Student: Which surface of this phage protein does the starting nanobody cover?

Target: MSSYYVVSVNHTHRRHKYITFWRPDDRGYCWALSNAGKYAEANIRAHLGYYNSGCSSIAVRCQIVDPLGVAPIPGHHDFDAGPVVENTRANWKVLLANMVTQPQYKPHPLFKGARRAEWEMA

Starting nanobody: EVQLVESGGGLVQAGGSLRLFCAASGFTLSNAVLAWLRQAPGKRREWVALILGDGDTYYADSVKDRFTISRDNAKNTVSLQMNSLKPEDTAIYFCARTDENGRYLWGQGTQVTVSS

A model of the two together, with the target as the first chain:
Amino acid sequence: MSSYYVVSVNHTHRRHKYITFWRPDDRGYCWALSNAGKYAEANIRAHLGYYNSGCSSIAVRCQIVDPLGVAPIPGHHDFDAGPVVENTRANWKVLLANMVTQPQYKPHPLFKGARRAEWEMA
Amino acid sequence: EVQLVESGGGLVQAGGSLRLFCAASGFTLSNAVLAWLRQAPGKRREWVALILGDGDTYYADSVKDRFTISRDNAKNTVSLQMNSLKPEDTAIYFCARTDENGRYLWGQGTQVTVSS
């Protein structure tokens, strides 16, 4: 049975070092994958406009996201503390290519080097 | 008991090539999601290549067009062909898999050293 992370597009800001994920049960946000909610596929697909809107959120299989995690700085953390996903073009490319389905609204993630969206200029 | 074992590392001149191998025991690599990651001295481990269960591949910008990840289901291995090597590619290279139970499987790593 496949589990999904829900990635917050709108709460990942250009200068954030890490991509933001939803906590379990829609109860907030986190960076560490160990704190992120793992959502059942049936629940994701029953509520695609919420979990995979494109503009606010995208849903991606845990097996795809987990390899993107980076270990903490050597000597500061162990692997049981859970990894983070860096806010980079390469990581977003993987996430956007592996959304559960095409969302209604095109995602415009923010990371260093991303083109500014028109709404960022207001 | 499940294991990933990396091999193929070594010393190579800049501009040269190496091929790394990751052998799986205790499970099959077919349809698995696998990554190659690397860790240079004093830096955090970073992913460099990813192969999905359907065979789609992804690469970090720093290695795109120089590295190729591939899977050999008959040998139960994943490999990383590294061409046009640069001193910046010097690192310990790790093979990794996340199983459906959320466990990370890591190898012990293989050292790649690129001399100028």
């Amino acid at each position: 049975m496949s589990s999904y992370y829900v990635v917050s597009v709108n709460h990942t800001h250009r200068r954030h070092k890490y991509i933001t994920f939803w906590r379990p049960d829609d109860r907030g946000y986190c960076w560490a994958l160990s704190n992120a909610g793992k959502y059942a596929e049936a629940n994701i697909r029953a509520h695609l406009g919420y979990y995979n809107s494109g503009c606010s959120s995208i849903a991606v299989r845990c097996q795809i996201v987990d390899p993107l995690g980076v270990a903490p700085i050597p000597g500061h953390h162990d692997f049981d503390a859970g990894p983070v996903v860096e806010n980079t073009r390469a990581n977003w490319k993987v996430l956007l290519a592996n959304m559960v389905t095409q969302p209604q609204y095109k995602p415009h993630p923010l990371f260093k080097g991303a083109r500014r969206a028109e709404w960022e200029m207001a | 008991e499940v294991q990933l074992v990396e091999s193929g590392g070594g010393l190579v001149q800049a501009g040269g090539s190496l091929r790394l191998f990751c052998a799986a025991s205790g499970f099959t690599l077919s349809n698995a999601v696998l990554a190659w990651l690397r860790q240079a001295p004093g830096k955090r481990r970073e992913w460099v290549a990813l192969i999905l269960g359907d065979g789609d591949t992804y690469y970090a910008d720093s290695v795109k067009d120089r590295f190729t990840i591939s899977r050999d289901n008959a040998k139960n291995t994943v490999s990383l062909q590294m061409n046009s090597l640069k001193p910046e590619d010097t690192a310990i290279y790790f093979c990794a898999r996340t199983d459906e139970n959320g466990r990370y499987l890591w190898g012990q790593g293989t050292q790649v050293t690129v001399s100028s």

Tutor: A largely helical patch, made of target residues Q63 to L68 and N91 to N98, with V70 and E86 in nearby loops. Numbering runs sequentially along each chain, without an antibody scheme. Every structure and outcome here comes from computation, and none from an assay.

Student: Does binding rise after L29→V, in the binder's CDR1?

Tutor: No, it is predicted to stay flat. Neither side chain keeps contact with the target, so the starting design remains the current lead.

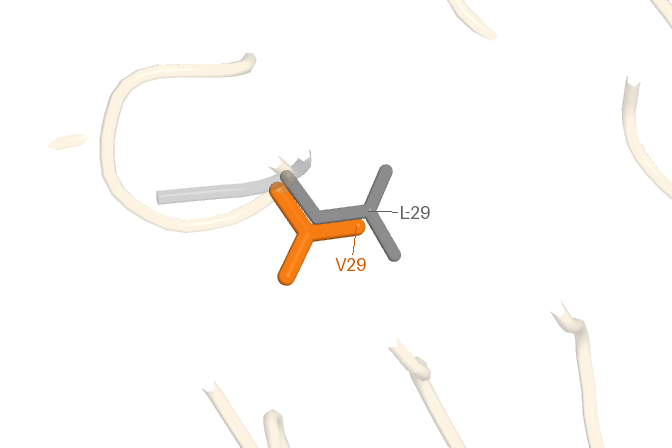
L29→V, with the old binder overlaid on the new pose and no target residue near enough to draw; close-ups show old side chains in gray, new ones in orange and target residues in blue. Dashes in these pictures mark polar contacts in a single prediction; the text counts only contacts that most of the models share.

Student: How does V33→I, also in CDR1, fare against the current lead?

Tutor: About equally, in the prediction. Both rest against target Q63, and the extra carbon finds no new partner. Valine stays.

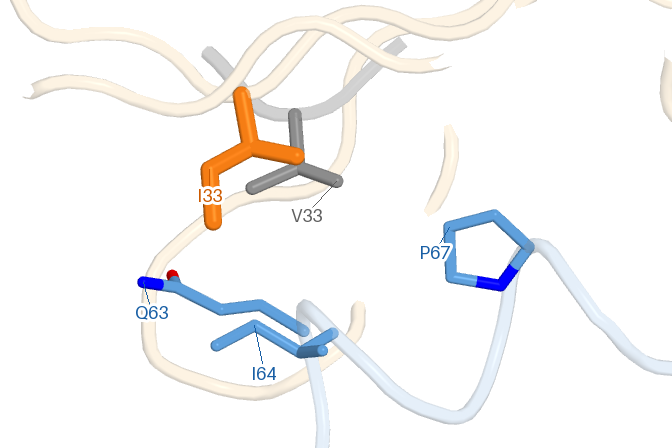
V33→I beside target Q63, I64 and P67.

Student: Tell me whether Y58→F in CDR2 affects binding.

Tutor: It seems to: predicted binding improves greatly, making this the current lead. The ring still lies on target V94 and A97, but the hydrogen bond to target N98 goes with the hydroxyl. Elsewhere, binder E100 gains a hydrogen bond to the backbone of target M1. Perhaps this greasy spot favors a nonpolar ring, since a hydroxyl must shed water to fit.

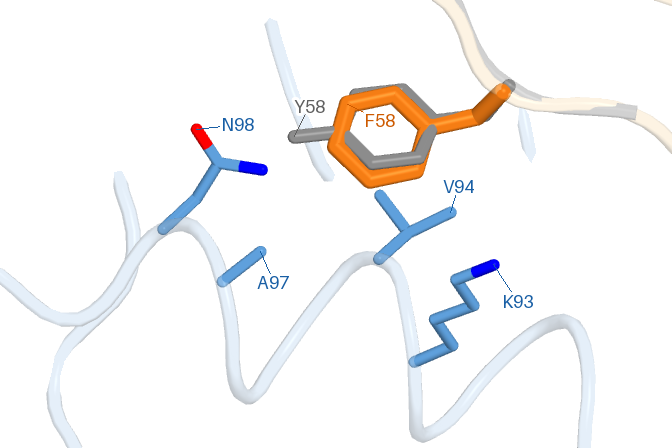
Y58→F with target K93, V94, A97 and N98.

Student: I'm worried R103→K in CDR3 might wreck binding. Should I be?

Tutor: No, it is expected to leave binding alone. The positive charge remains, and neither residue steadily engages the target. The current lead is unchanged.

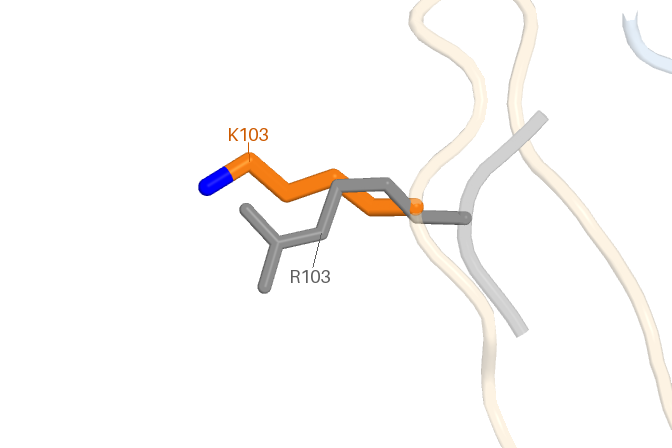
R103→K, with no target residue near enough to draw.

Student: With L34→M in CDR1, D54→N in CDR2 and R103→K together, is the binder stronger or weaker?

Tutor: Stronger, as modelled, and all three are carried forward. None has a lasting target contact before or after, so contacts don't explain the gain. R103→K was neutral alone, which hints at the other two without separating them.

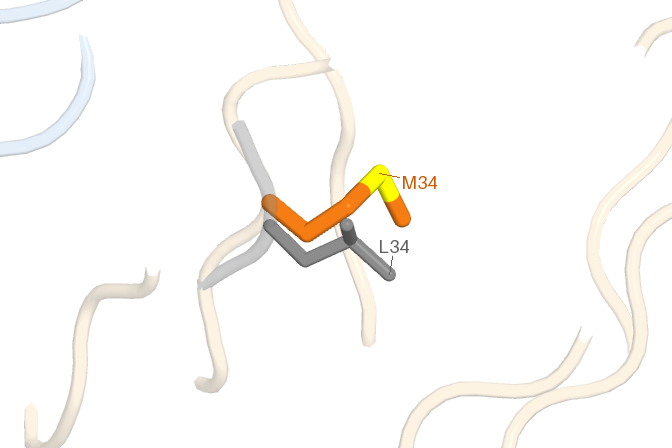
L34→M, with no target residue in range.

Student: Does binding rise after L52→Q in CDR2 and Y104→K in CDR3?

Tutor: No, it is predicted to fall steeply, and both are dropped. Q52 keeps leucine's contact with target I64 and adds a hydrogen bond to target N98. K104 retains tyrosine's contact with target D66 and the hydrogen bond to its backbone, but loses target P67. A polar group beside greasy I64 may be costly, though either mutation could be responsible.

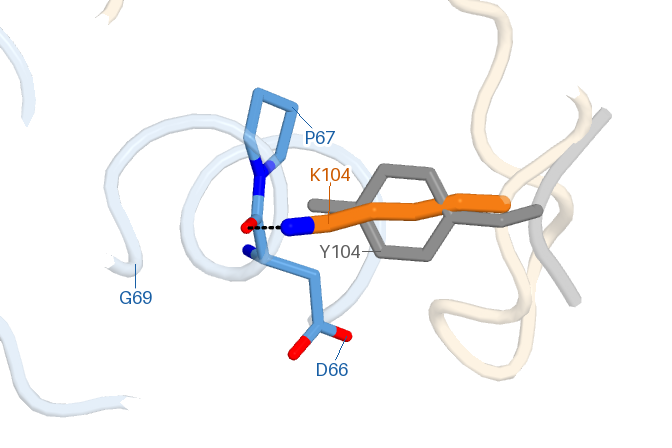
Y104→K near target D66, P67 and G69.

Student: How does a candidate with D99→Y and Y104→A, both in CDR3, compare?

Tutor: It fares better in the prediction and becomes the current lead. Position 99 only grazes target Q63 either way, and alanine gives up tyrosine's contacts with target D66 and P67. Meanwhile, the backbone of binder T98 gains a hydrogen bond to Q63, and binder E100 settles against target S2 and Q63. The loop may be seating itself better, but neither mutation can take sole credit.

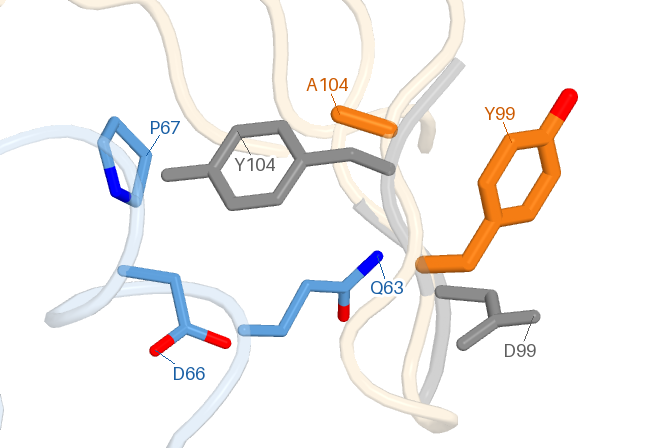
Y104→A and D99→Y with target Q63, D66 and P67.

Student: Do A35→V in CDR1, plus L50→F and F58→H in CDR2, affect binding?

Tutor: They seem to: computed binding weakens sharply, so none is kept. V35 presses on target P67, which alanine only brushed, and F50 reaches target L68 as well as P67. H58 keeps target V94 and hydrogen-bonds to N98, but loses K93 and A97. Crowding around P67 or the smaller, polar ring could outweigh the added contacts.

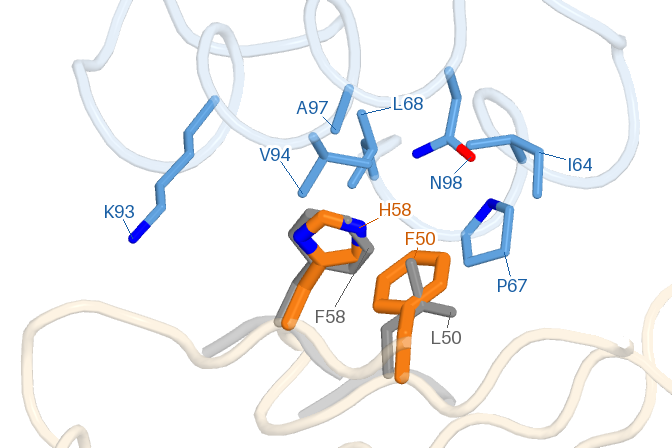
F58→H and L50→F amid target P67, L68, K93, V94, A97 and N98.

Student: Should I worry about L50→V with E100→T in CDR3?

Tutor: Yes, binding is predicted to worsen greatly, and no reliable arrangement of the complex emerges. In the current lead, which stays, L50 covers target P67, while E100 touches target S2 and Q63 and forms a salt bridge with target R61. Both replacements are shorter, and threonine has no charge to pair with arginine, so either could matter.

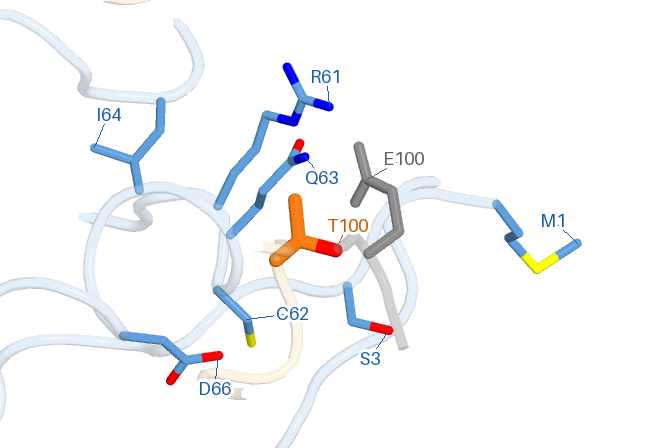
E100→T, overlaid on the earlier pose, near target M1, S3, R61 and Q63.

Student: Would T98→K and E100→V, both in CDR3, make a stronger or weaker binder?

Tutor: Much weaker, by prediction, with no trustworthy pose, so both are discarded. Binder T98 hydrogen-bonds with target Q63 and nestles against P67, where a long, charged lysine may not fit. Valine at 100 also removes the charge that pairs with target R61.

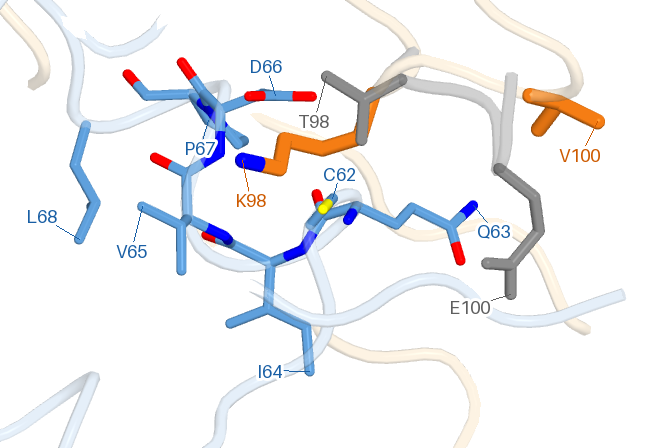
T98→K and E100→V, overlaid on the earlier pose, by target Q63, D66 and P67.

Student: Does binding rise after Y99→D with E100→D?

Tutor: No, predicted binding falls, and the current lead holds. Position 99 still just skims target Q63. D100 preserves the salt bridge to target R61 and the contact with S2, adding a hydrogen bond there, but no longer rests on Q63. Binder T98 also loses its backbone hydrogen bond to Q63. Keeping the charge apparently isn't enough in this pairing.

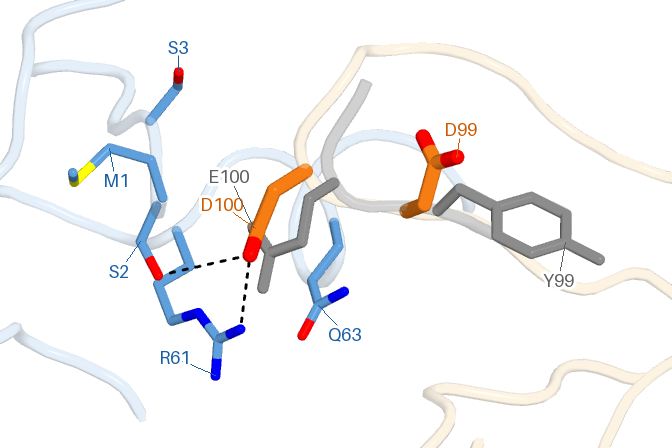
E100→D and Y99→D near target S2, R61 and Q63.

Student: How does L50→I fare on its own?

Tutor: Worse, as computed, so leucine stays. Isoleucine still meets target P67, and binder E100 even gains a hydrogen bond to target S2, so the contacts don't account for the drop. The two side chains are the same size, which suggests shape matters: isoleucine branches closer to the backbone.

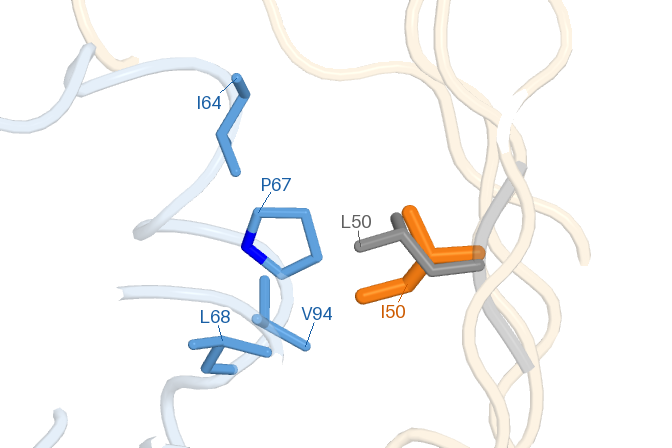
L50→I among target I64, P67, L68 and V94.

Student: Tell me whether pairing L50→I with F58→L affects binding.

Tutor: It seems to: modelled binding weakens greatly, and the binder's placement becomes uncertain. Both are rejected. Beyond reshaping the residue on target P67, this removes the ring lying across target K93, V94 and A97. The drop exceeds that for L50→I alone, pointing toward position 58.

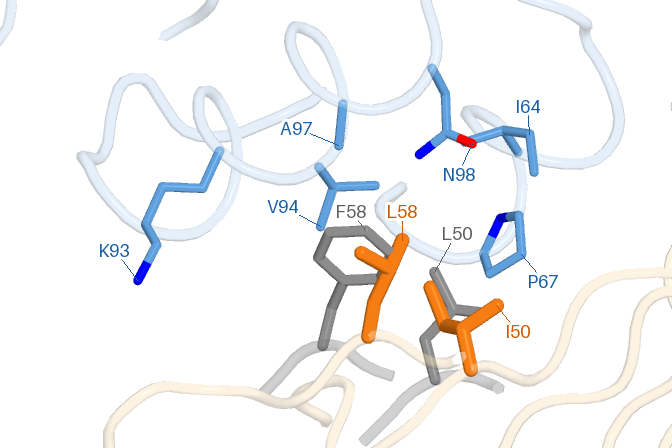
F58→L and L50→I with target P67, K93, V94 and A97.

Student: Should F58→L by itself worry me?

Tutor: Yes, binding is predicted to worsen severely, again without a dependable pose, so phenylalanine stays. Leucine is hydrophobic too, so greasiness alone seems insufficient. A broad, flat ring probably covers target K93, V94 and A97 in a way a branched chain cannot.

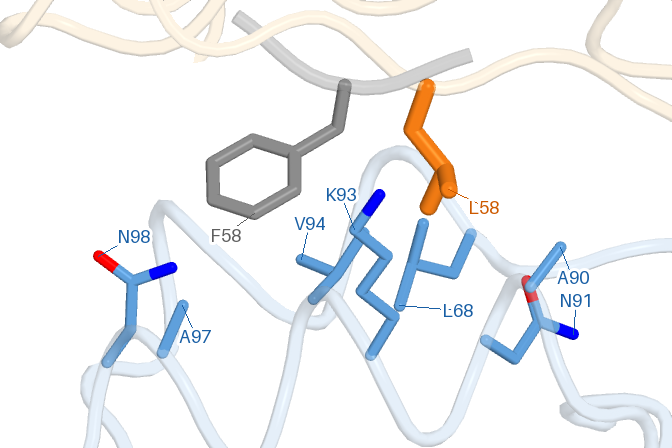
F58→L facing target K93, V94, A97 and N98.

Student: With V33→S, L50→W and F58→V, would you call the result stronger or weaker?

Tutor: Far weaker in the prediction, with no convincing complex, and none is retained. The mutations shrink the residue on target Q63, put a bulky ring at P67 and remove the ring over V94. Losing F58 could suffice, so we learn little about the other two.

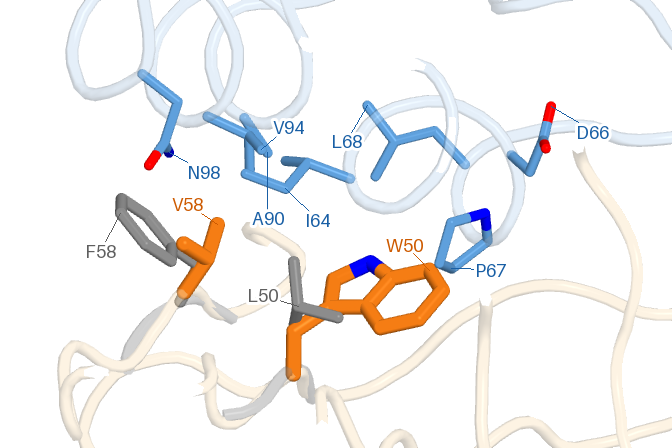
L50→W and F58→V, overlaid on the earlier pose, near target P67, L68 and V94.

Student: Does binding rise after F58→Y, Y99→D and E100→D together?

Tutor: No, it is expected to fall, and the current lead stands. Y58 keeps target V94 and A97 and regains the N98 hydrogen bond, but loses K93. D99 remains at the fringe of target Q63. D100 holds target S2 and R61, and trades close packing with Q63 for a hydrogen bond. Binder T98 again loses its backbone bond to Q63, as it did with these two aspartates alone.

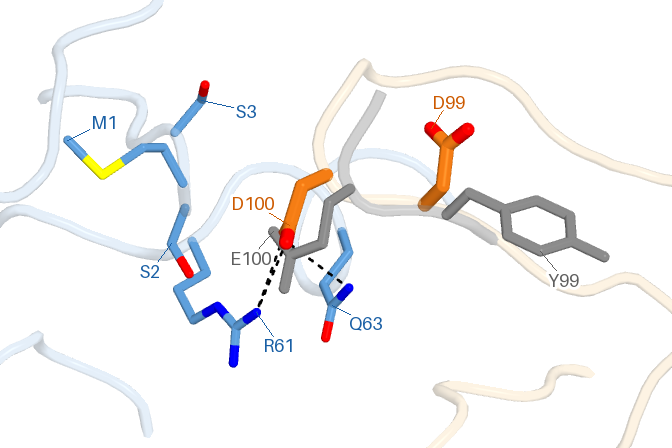
E100→D and Y99→D beside target S2, R61 and Q63.

Student: How does L50→P fare?

Tutor: Far worse, as predicted, with no credible pose, so it is not kept. Proline lacks leucine's reach toward target P67, and its constrained backbone may distort the binder's strand.

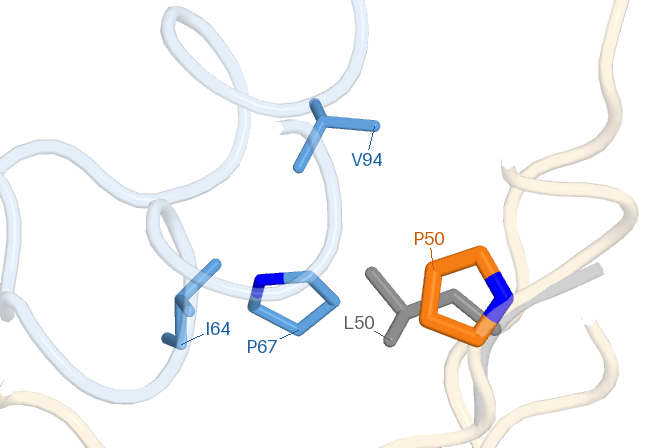
L50→P, overlaid on the earlier pose, with target I64, P67 and V94.

Student: Which design is best overall?

Tutor: The one carrying L34→M, D54→N, Y58→F, D99→Y, R103→K and Y104→A. Its predicted binding is far better than the start's, and its interface is modelled with confidence.

Final nanobody: EVQLVESGGGLVQAGGSLRLFCAASGFTLSNAVMAWLRQAPGKRREWVALILGNGDTFYADSVKDRFTISRDNAKNTVSLQMNSLKPEDTAIYFCARTYENGKALWGQGTQVTVSS

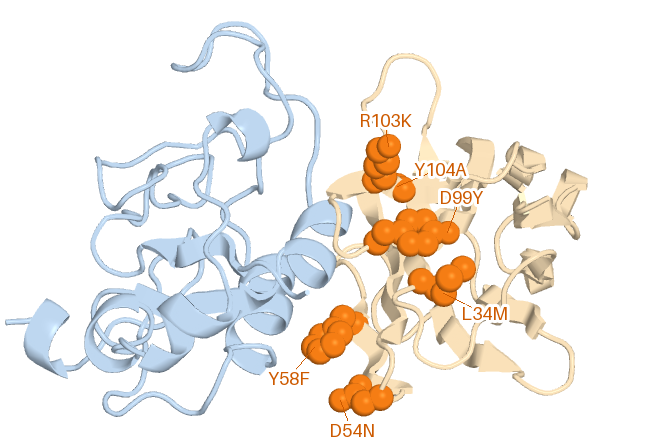
The final complex, with the target pale blue, the binder pale orange and side chains that differ from the start as orange spheres.

Student: So what does this target want from a binder?

Tutor: The predictions favor hydrophobic side chains of particular shapes: phenylalanine at binder position 58 over target K93, V94 and A97, and leucine at 50 on target P67. In CDR3, they favor T98 hydrogen-bonding to target Q63 and E100 pairing with target R61, although those two change only alongside other mutations.

Binder V33, or isoleucine there, meets target Q63, and L52 meets I64. The framework contributes too, though it is never varied: binder W47 lies on target L68, A90 and V94 and hydrogen-bonds to N91, while binder R44 contacts target V70 and A71 and forms a salt bridge with E86. Binder position 104 can do without a large side chain, at least alongside Y99.

The predictions argue against replacing L50, making position 58 polar or nonaromatic, and shortening or neutralizing E100. Nor do they reward hydrogen bonds for their own sake: every candidate that adds one to target N98 fares worse.